# Editing a minibinder against an excinuclease ABC C subunit domain protein

The target is an excinuclease ABC C subunit domain protein from Alphaproteobacteria; the sequence used may cover just one domain.

Target sequence: MTYALYIMASKPYGTLYIGVTNSLQRRIWEHKQGIGCTFTAKHNIKTFVWFEMFDNIETAIAQEKRMKKWKRDWKINLIERNNPHWQDLFDSIGHS

The site spans strands, helices and loops, and combines a hydrophobic patch with charged side chains. The binder is a helical miniprotein of 64 residues.

Starting binder: EKEKIFIKAAKKALKINKYPKNDEDVIELYLLARDYIPDDDEELIDSLDFKEAKEILKKKFLKQ

Predicted starting complex, target first:
């Protein structure tokens, strides 16, 4: 089973949310609908801006905990490394 | 008391998700329950390691 560590944003340079899921497409869709997470619903966090895949749940959780403690600028730099315009990546992970 | 807080969050997650039937379902519940932890309790729950958290959920919700 694979796990995704992901970042969502309310807008470029907006409020960030970091999570881990075993079902990336479904979980991002739920955040976009405002279900399953009070924080992302409350802050209107619906743009999917970054992710990384892991084979091991413990590795994914460890990285999530590290990233949650990062300075905001480090999180922004991580996003902009491969997504400089903060595009929503949701359609790029859809089924084919 | 972190156990009690975490179980409460898991019950909230189960209101809109399937009840766990196997070990993989328990892992999924763990991942979902973390989004229902009150802000004031997040650091306390952060000290709950993954294996400990999984065993709590397995004991509470996964019956053989």

At the outset, the binder's second helix lays Leu31 against target Val20, Thr21 and Ile57, and Tyr30 against target Ile61. Phe50, in its fourth helix, rests on target Ile57 and Glu58. Binder Glu28, Arg34, Asp35 and Lys51 form salt bridges with target Arg26, Glu64, Arg27 and Glu58, respectively.

All structures and effects described here come from computation, not experiment. Each trial edits the parent sequence, meaning the best binder so far.

## Trial 1: Asp35Gly

Asp35Gly — predicted call: better. In the binder's second helix, Asp35 forms a salt bridge with target Arg27, hydrogen bonds to target Tyr17 and touches target Cys37. Glycine gives these up, but its backbone hydrogen bonds to target Thr38, and binder Asp39 gains a salt bridge with target Lys42. Removing the side chain probably lets the two backbones approach. The edit is carried forward.

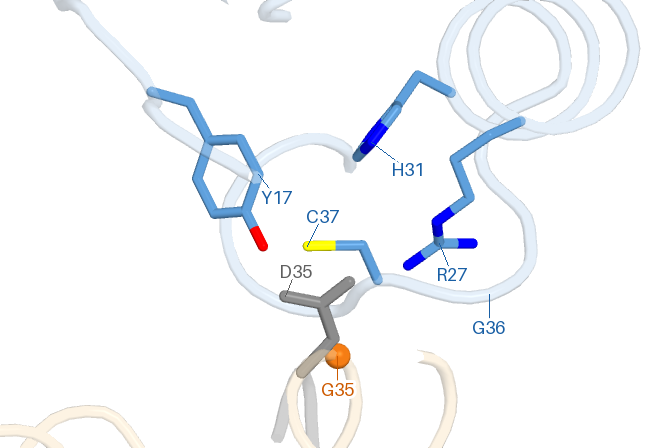
Asp35Gly near target Tyr17, Arg27 and Cys37, with the old side chain in gray, the new residue in orange and target residues in blue. Throughout, dashed lines are the polar contacts of just the one model drawn; the text follows the consensus of the predictions, so the two can differ.

## Trial 2: Asp49Glu + Phe50Asn

Compared with the parent sequence, Asp49Glu + Phe50Asn produces much looser predicted binding. Binder Asp49, in a loop, only grazes target Lys65, whereas Phe50 covers target Ile57 and Glu58. The variant cannot be placed reliably on the target. Losing the aromatic cover is a plausible cause, though the edits are not separated. Both are dropped.

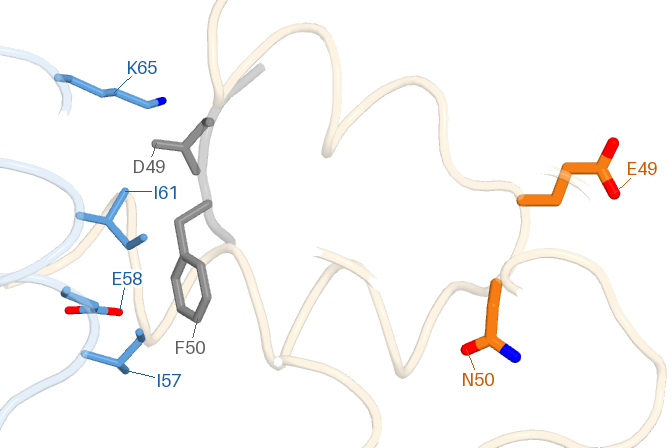
Asp49Glu + Phe50Asn laid onto the parent's pose, with target Ile57, Glu58, Ile61 and Lys65.

## Trial 3: Ile27Asn + Asp39Glu

Once Ile27Asn + Asp39Glu is in place, the binder is predicted to bind more tightly. In its second helix, Ile27 touches target Tyr3 and Ile57; asparagine keeps only the latter, while binder Glu24 gains a hydrogen bond to that tyrosine. In the third helix, Glu39 retains the salt bridge with target Lys42 and, presumably through its longer reach, also lies against target Phe39 and hydrogen bonds to target His43. Both edits are kept, and either could contribute.

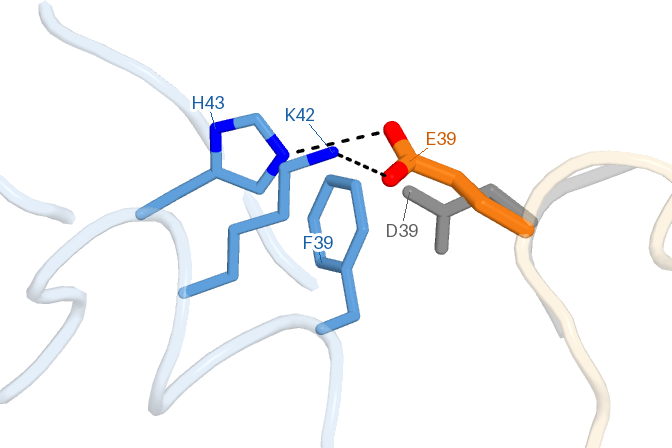
Asp39Glu with target Phe39, Lys42 and His43.

## Trial 4: Asn27Ile + Glu28Asp

Asn27Ile + Glu28Asp — predicted call: worse. Binder Asn27 rests on target Ile57, but isoleucine only brushes it and target Tyr3. Next along the helix, Asp28 trades contact with target Asn22 for a salt bridge with target Arg26. Binder Glu24 and Leu31 both lose target Tyr3, and gains elsewhere apparently do not compensate. The parent sequence stands.

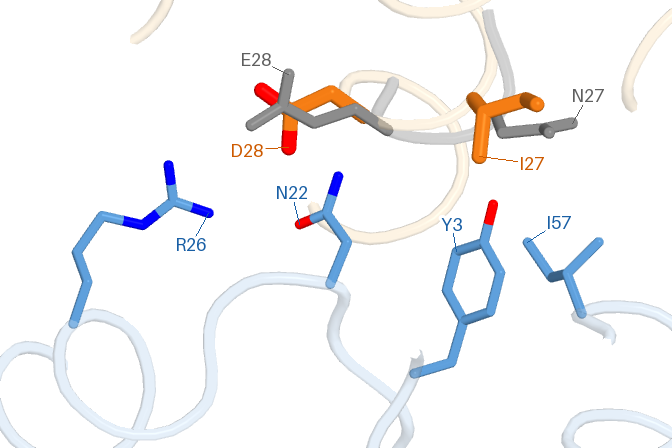
Asn27Ile + Glu28Asp with target Tyr3, Asn22, Arg26 and Ile57.

## Trial 5: Asn27Ile + Leu48Ile

Relative to the parent sequence, Asn27Ile + Leu48Ile gives far looser modelled binding. Beforehand, binder Asn27 contacts target Ile57, and the backbone of loop residue Leu48 hydrogen bonds to target Lys65. The variant has no dependable modelled arrangement, so its contacts cannot reveal the cause. Neither edit is kept.

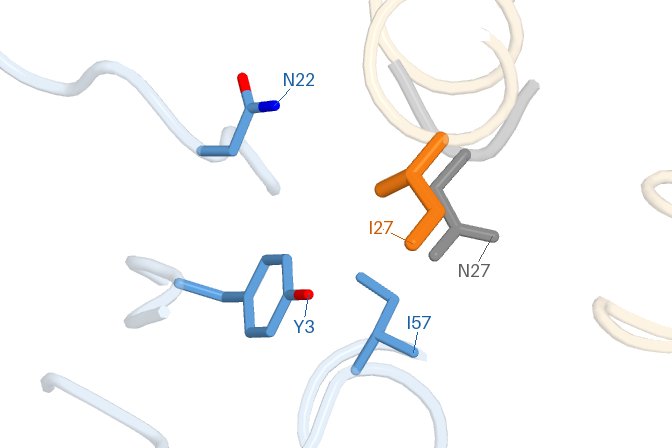
Asn27Ile with target Tyr3, Asn22 and Ile57.

## Trial 6: Glu1Gln + Ile37Val

With Glu1Gln + Ile37Val, the binder is expected to hold the target more tightly. Binder position 1 has no lasting target contact in either form, and loop position 37 only skims target Thr38 before and after. The contacts do not explain the gain. Both edits join the parent sequence.

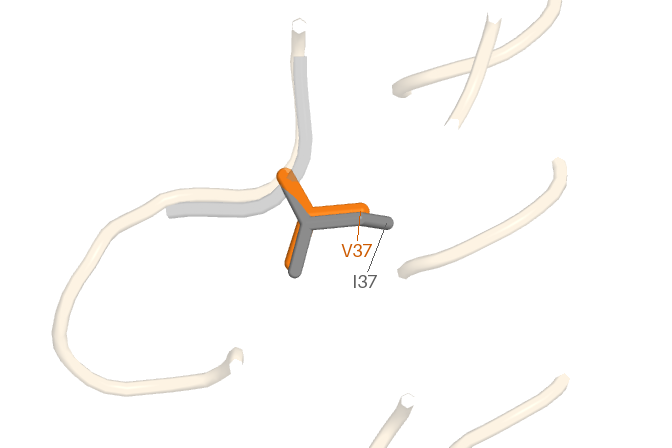
Ile37Val, with no target residue near enough to draw.

## Trial 7: Glu28Asp + Asp40Glu

Glu28Asp + Asp40Glu — predicted call: worse. In this parent, binder Glu28 lies against target Asn22 and pairs with target Arg26. The shorter aspartate makes only a hydrogen bond to that asparagine. Position 40, in the binder's third helix, has no stable contact either way, which casts suspicion on position 28. The pair is discarded.

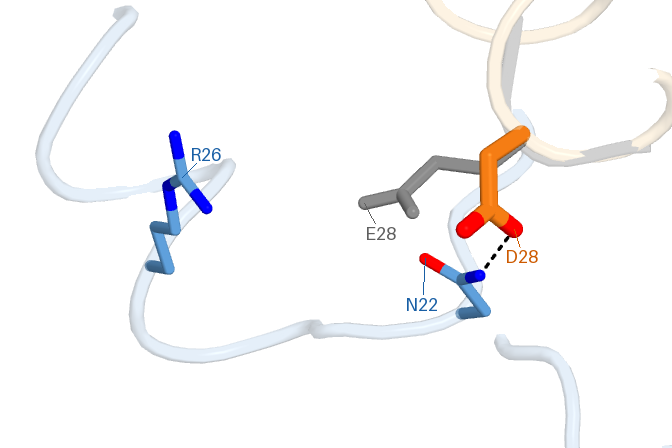
Glu28Asp with target Asn22 and Arg26.

## Trial 8: Asn27Ile

Asn27Ile alone, compared with the parent sequence, produces much looser predicted binding. Both side chains contact target Ile57, while elsewhere binder Glu39 loses its hydrogen bond to target His43. This isolates a preference for asparagine, although the local contacts do not explain its size. A hydrophobic neighbor does not always call for a hydrophobic partner. Asn27 stays.

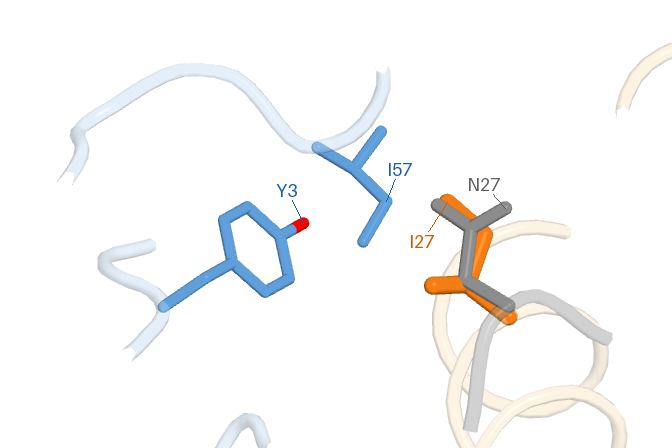
Asn27Ile with target Tyr3 and Ile57.

## Trial 9: Gly35Gln + Glu39Asn

Once Gly35Gln + Glu39Asn is introduced, the binder is predicted to bind more loosely. Its Gln35 reaches target Arg27 but forfeits the backbone hydrogen bonds to target Thr38. The shorter, neutral Asn39 lets go of target Phe39, Lys42 and His43. Either loss could account for the decline, and neither edit is retained.

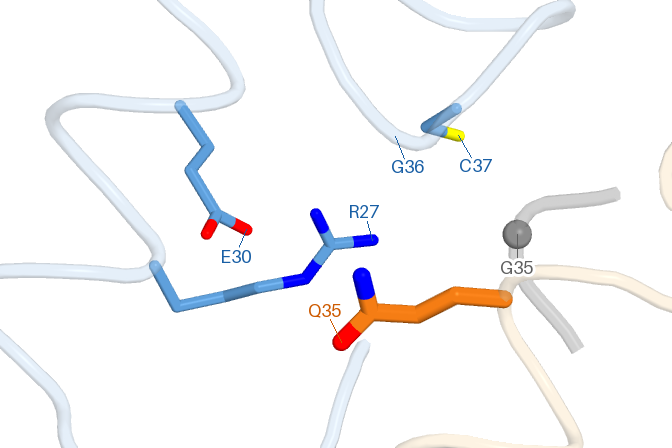
Gly35Gln with target Arg27, Glu30, Gly36 and Cys37.

## Trial 10: Glu42Arg + Asp46Glu

Glu42Arg + Asp46Glu — predicted call: about the same. In the binder's third helix, Arg42 makes fuller contact with target Phe39 than glutamate does, but brings positive charge near target Lys68. Glu46 preserves aspartate's backbone hydrogen bond to target Lys65 and salt bridge with target Lys68, adding packing against the latter. Extra contact and repulsion may cancel. The parent sequence is unchanged.

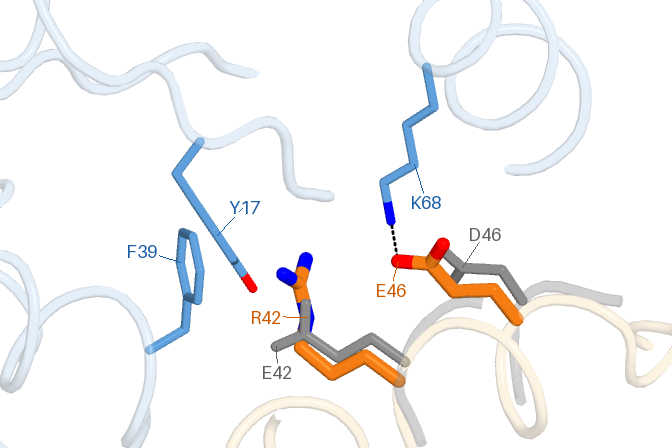
Glu42Arg + Asp46Glu with target Tyr17, Phe39 and Lys68.

## Trial 11: Glu28Asp

Set against the parent sequence, Glu28Asp alone yields looser computed binding. As in trial 7, a hydrogen bond to target Asn22 replaces both the packing there and the salt bridge with target Arg26. Aspartate can reach that arginine, as trial 4 shows, but glutamate's extra length seems to let it engage both partners together. Glu28 remains.

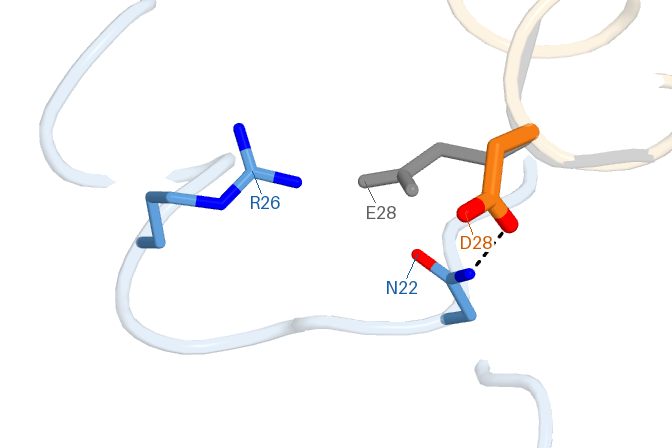
Glu28Asp beside target Asn22 and Arg26.

## Trial 12: Phe6Leu

With Phe6Leu, the binder is expected to bind much as before. This position in its first helix makes no persistent target contact with either side chain. Binder Glu39 loses its hydrogen bond to target His43, suggesting that this loss alone does not explain trial 8. The edit is not carried forward.

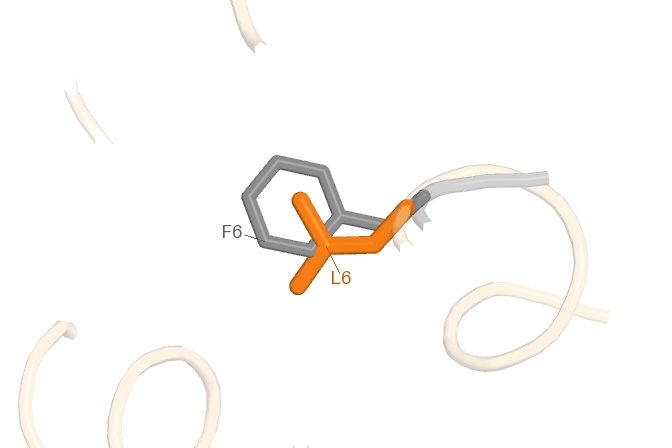
Phe6Leu, with no target residue in drawing range.

## Trial 13: Leu48Asp

Leu48Asp — predicted call: far worse. The binder loop keeps its backbone hydrogen bond to target Lys65, so the contacts leave the drop unexplained. One possibility is that leucine supports the binder's own fold in a way that a small, charged side chain cannot. Leu48 is retained.

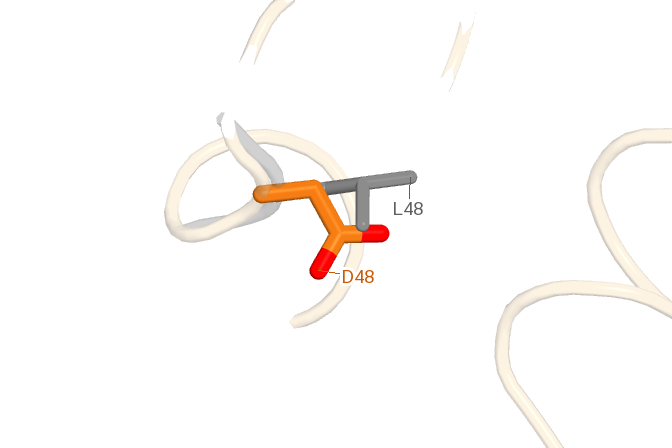
Leu48Asp, with no target residue close enough to show.

## Trial 14: Glu24Phe + Leu31Tyr

Compared with the parent sequence, Glu24Phe + Leu31Tyr produces far looser predicted binding. In the binder's second helix, Glu24 touches target Met1, and Leu31 nestles among target Tyr3, Val20, Thr21 and Ile57. No trustworthy complex emerges for the variant. Tyrosine may be too bulky for leucine's niche, but Glu24Phe could also be responsible. Both are set aside.

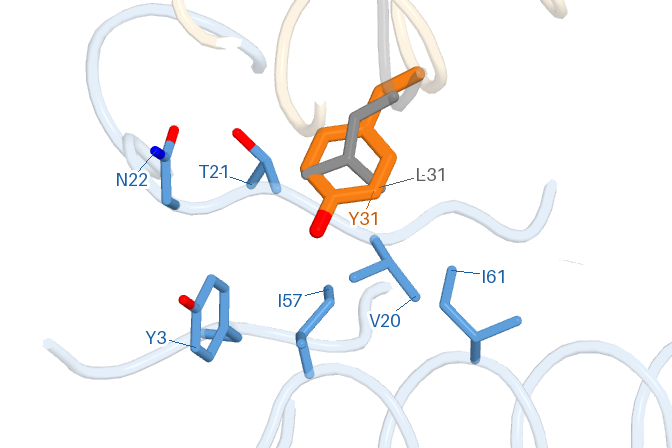
Leu31Tyr with target Tyr3, Val20, Thr21 and Ile57.

## Trial 15: Tyr36Val + Glu39Arg

Once Tyr36Val + Glu39Arg is made, the binder is predicted to bind much more loosely. Tyr36, in its second helix, leans on target Gly36, which valine hardly reaches. Binder Arg39 still contacts target Phe39 but loses target Lys42 and His43, as might follow from reversing the charge beside a lysine. The backbone-to-backbone bond between binder Gly35 and target Thr38 also disappears. The parent sequence stands.

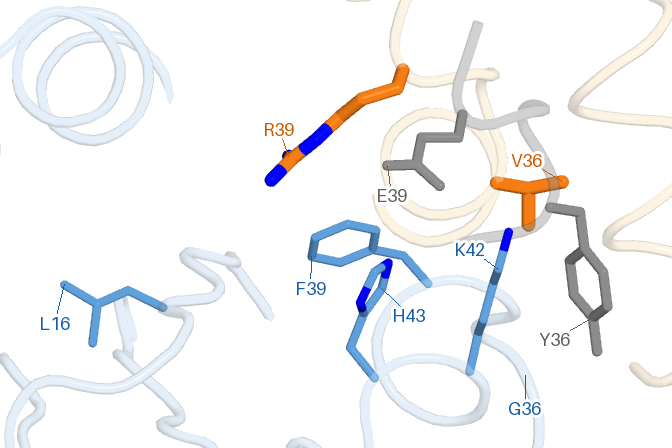
Tyr36Val + Glu39Arg with target Gly36, Phe39, Lys42 and His43.

## Trial 16: Leu48Glu + Asp49His

Leu48Glu + Asp49His — predicted call: far worse. Binder Glu48 forms a salt bridge with target Lys65, but binder positions 46 and 48 lose their backbone hydrogen bonds to that lysine, and position 49 loses its faint contact. Together with trial 13, this suggests that an acid is a poor substitute for Leu48 even when it finds a partner, though His49 may share the blame. Neither edit is kept.

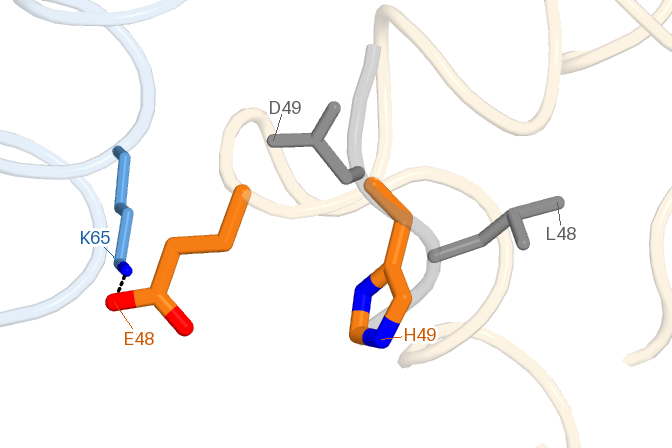
Leu48Glu + Asp49His near target Lys65, with the parent laid onto the variant's pose.

## Trial 17: Arg34Pro + Tyr36Arg

Relative to the parent sequence, Arg34Pro + Tyr36Arg gives much looser modelled binding. Proline removes binder Arg34's salt bridge with target Glu64 and, lacking a backbone amide hydrogen, may distort the second helix. Binder Arg36 maintains contact with target Gly36 and adds a hydrogen bond to its backbone. Proline is therefore the likelier cause, though it is not tested alone. Both edits are dropped.

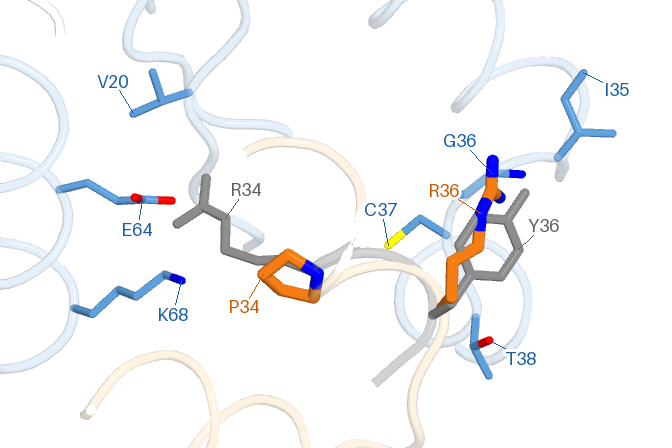
Arg34Pro + Tyr36Arg with target Gly36, Thr38, Glu64 and Lys68.

## The resulting design

The best design comes from trial 6 and carries Glu1Gln + Ile27Asn + Asp35Gly + Ile37Val + Asp39Glu. It is predicted to bind far better than the starting binder, with a confidently modelled interface.

Final binder: QKEKIFIKAAKKALKINKYPKNDEDVNELYLLARGYVPEDDEELIDSLDFKEAKEILKKKFLKQ

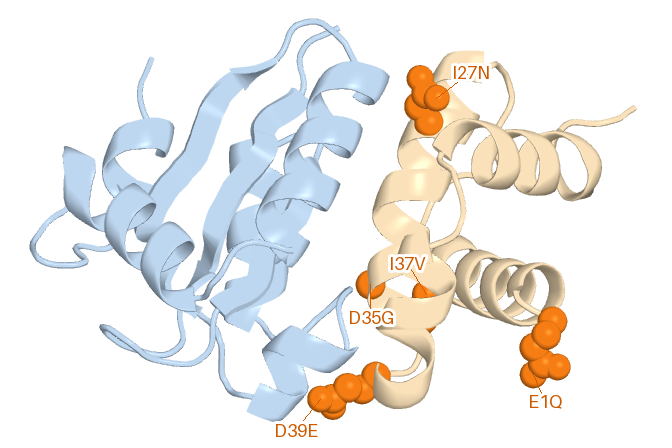
The whole final complex, with the target in pale blue, the binder in pale orange and side chains that differ from the start as orange spheres.

## What this target wants from a binder

The predictions favor hydrophobic cover for the patch around target Val20, Ile57 and Ile61, supplied by binder Tyr30, Leu31 and Phe50. Beside that patch, they prefer asparagine to isoleucine at binder position 27. Glycine suits binder position 35, apparently by letting the backbone meet target Thr38.

Around this core, the favored design matches charge and reach. Binder Glu28 pairs with target Arg26, Glu39 with target Lys42, Arg34 with target Glu64, and Asp46 with target Lys68. The binder backbone at positions 46 and 48 holds target Lys65, and binder Tyr36 rests on target Gly36.

Single edits argue against isoleucine at binder position 27 and aspartate at 28, 35 or 48. Paired edits argue, less specifically, against tyrosine at 31, proline at 34, losing the acid at 39 and a small polar residue at 50. Across these predictions, an added salt bridge is no guarantee of improvement, particularly where it comes at the expense of backbone hydrogen bonds.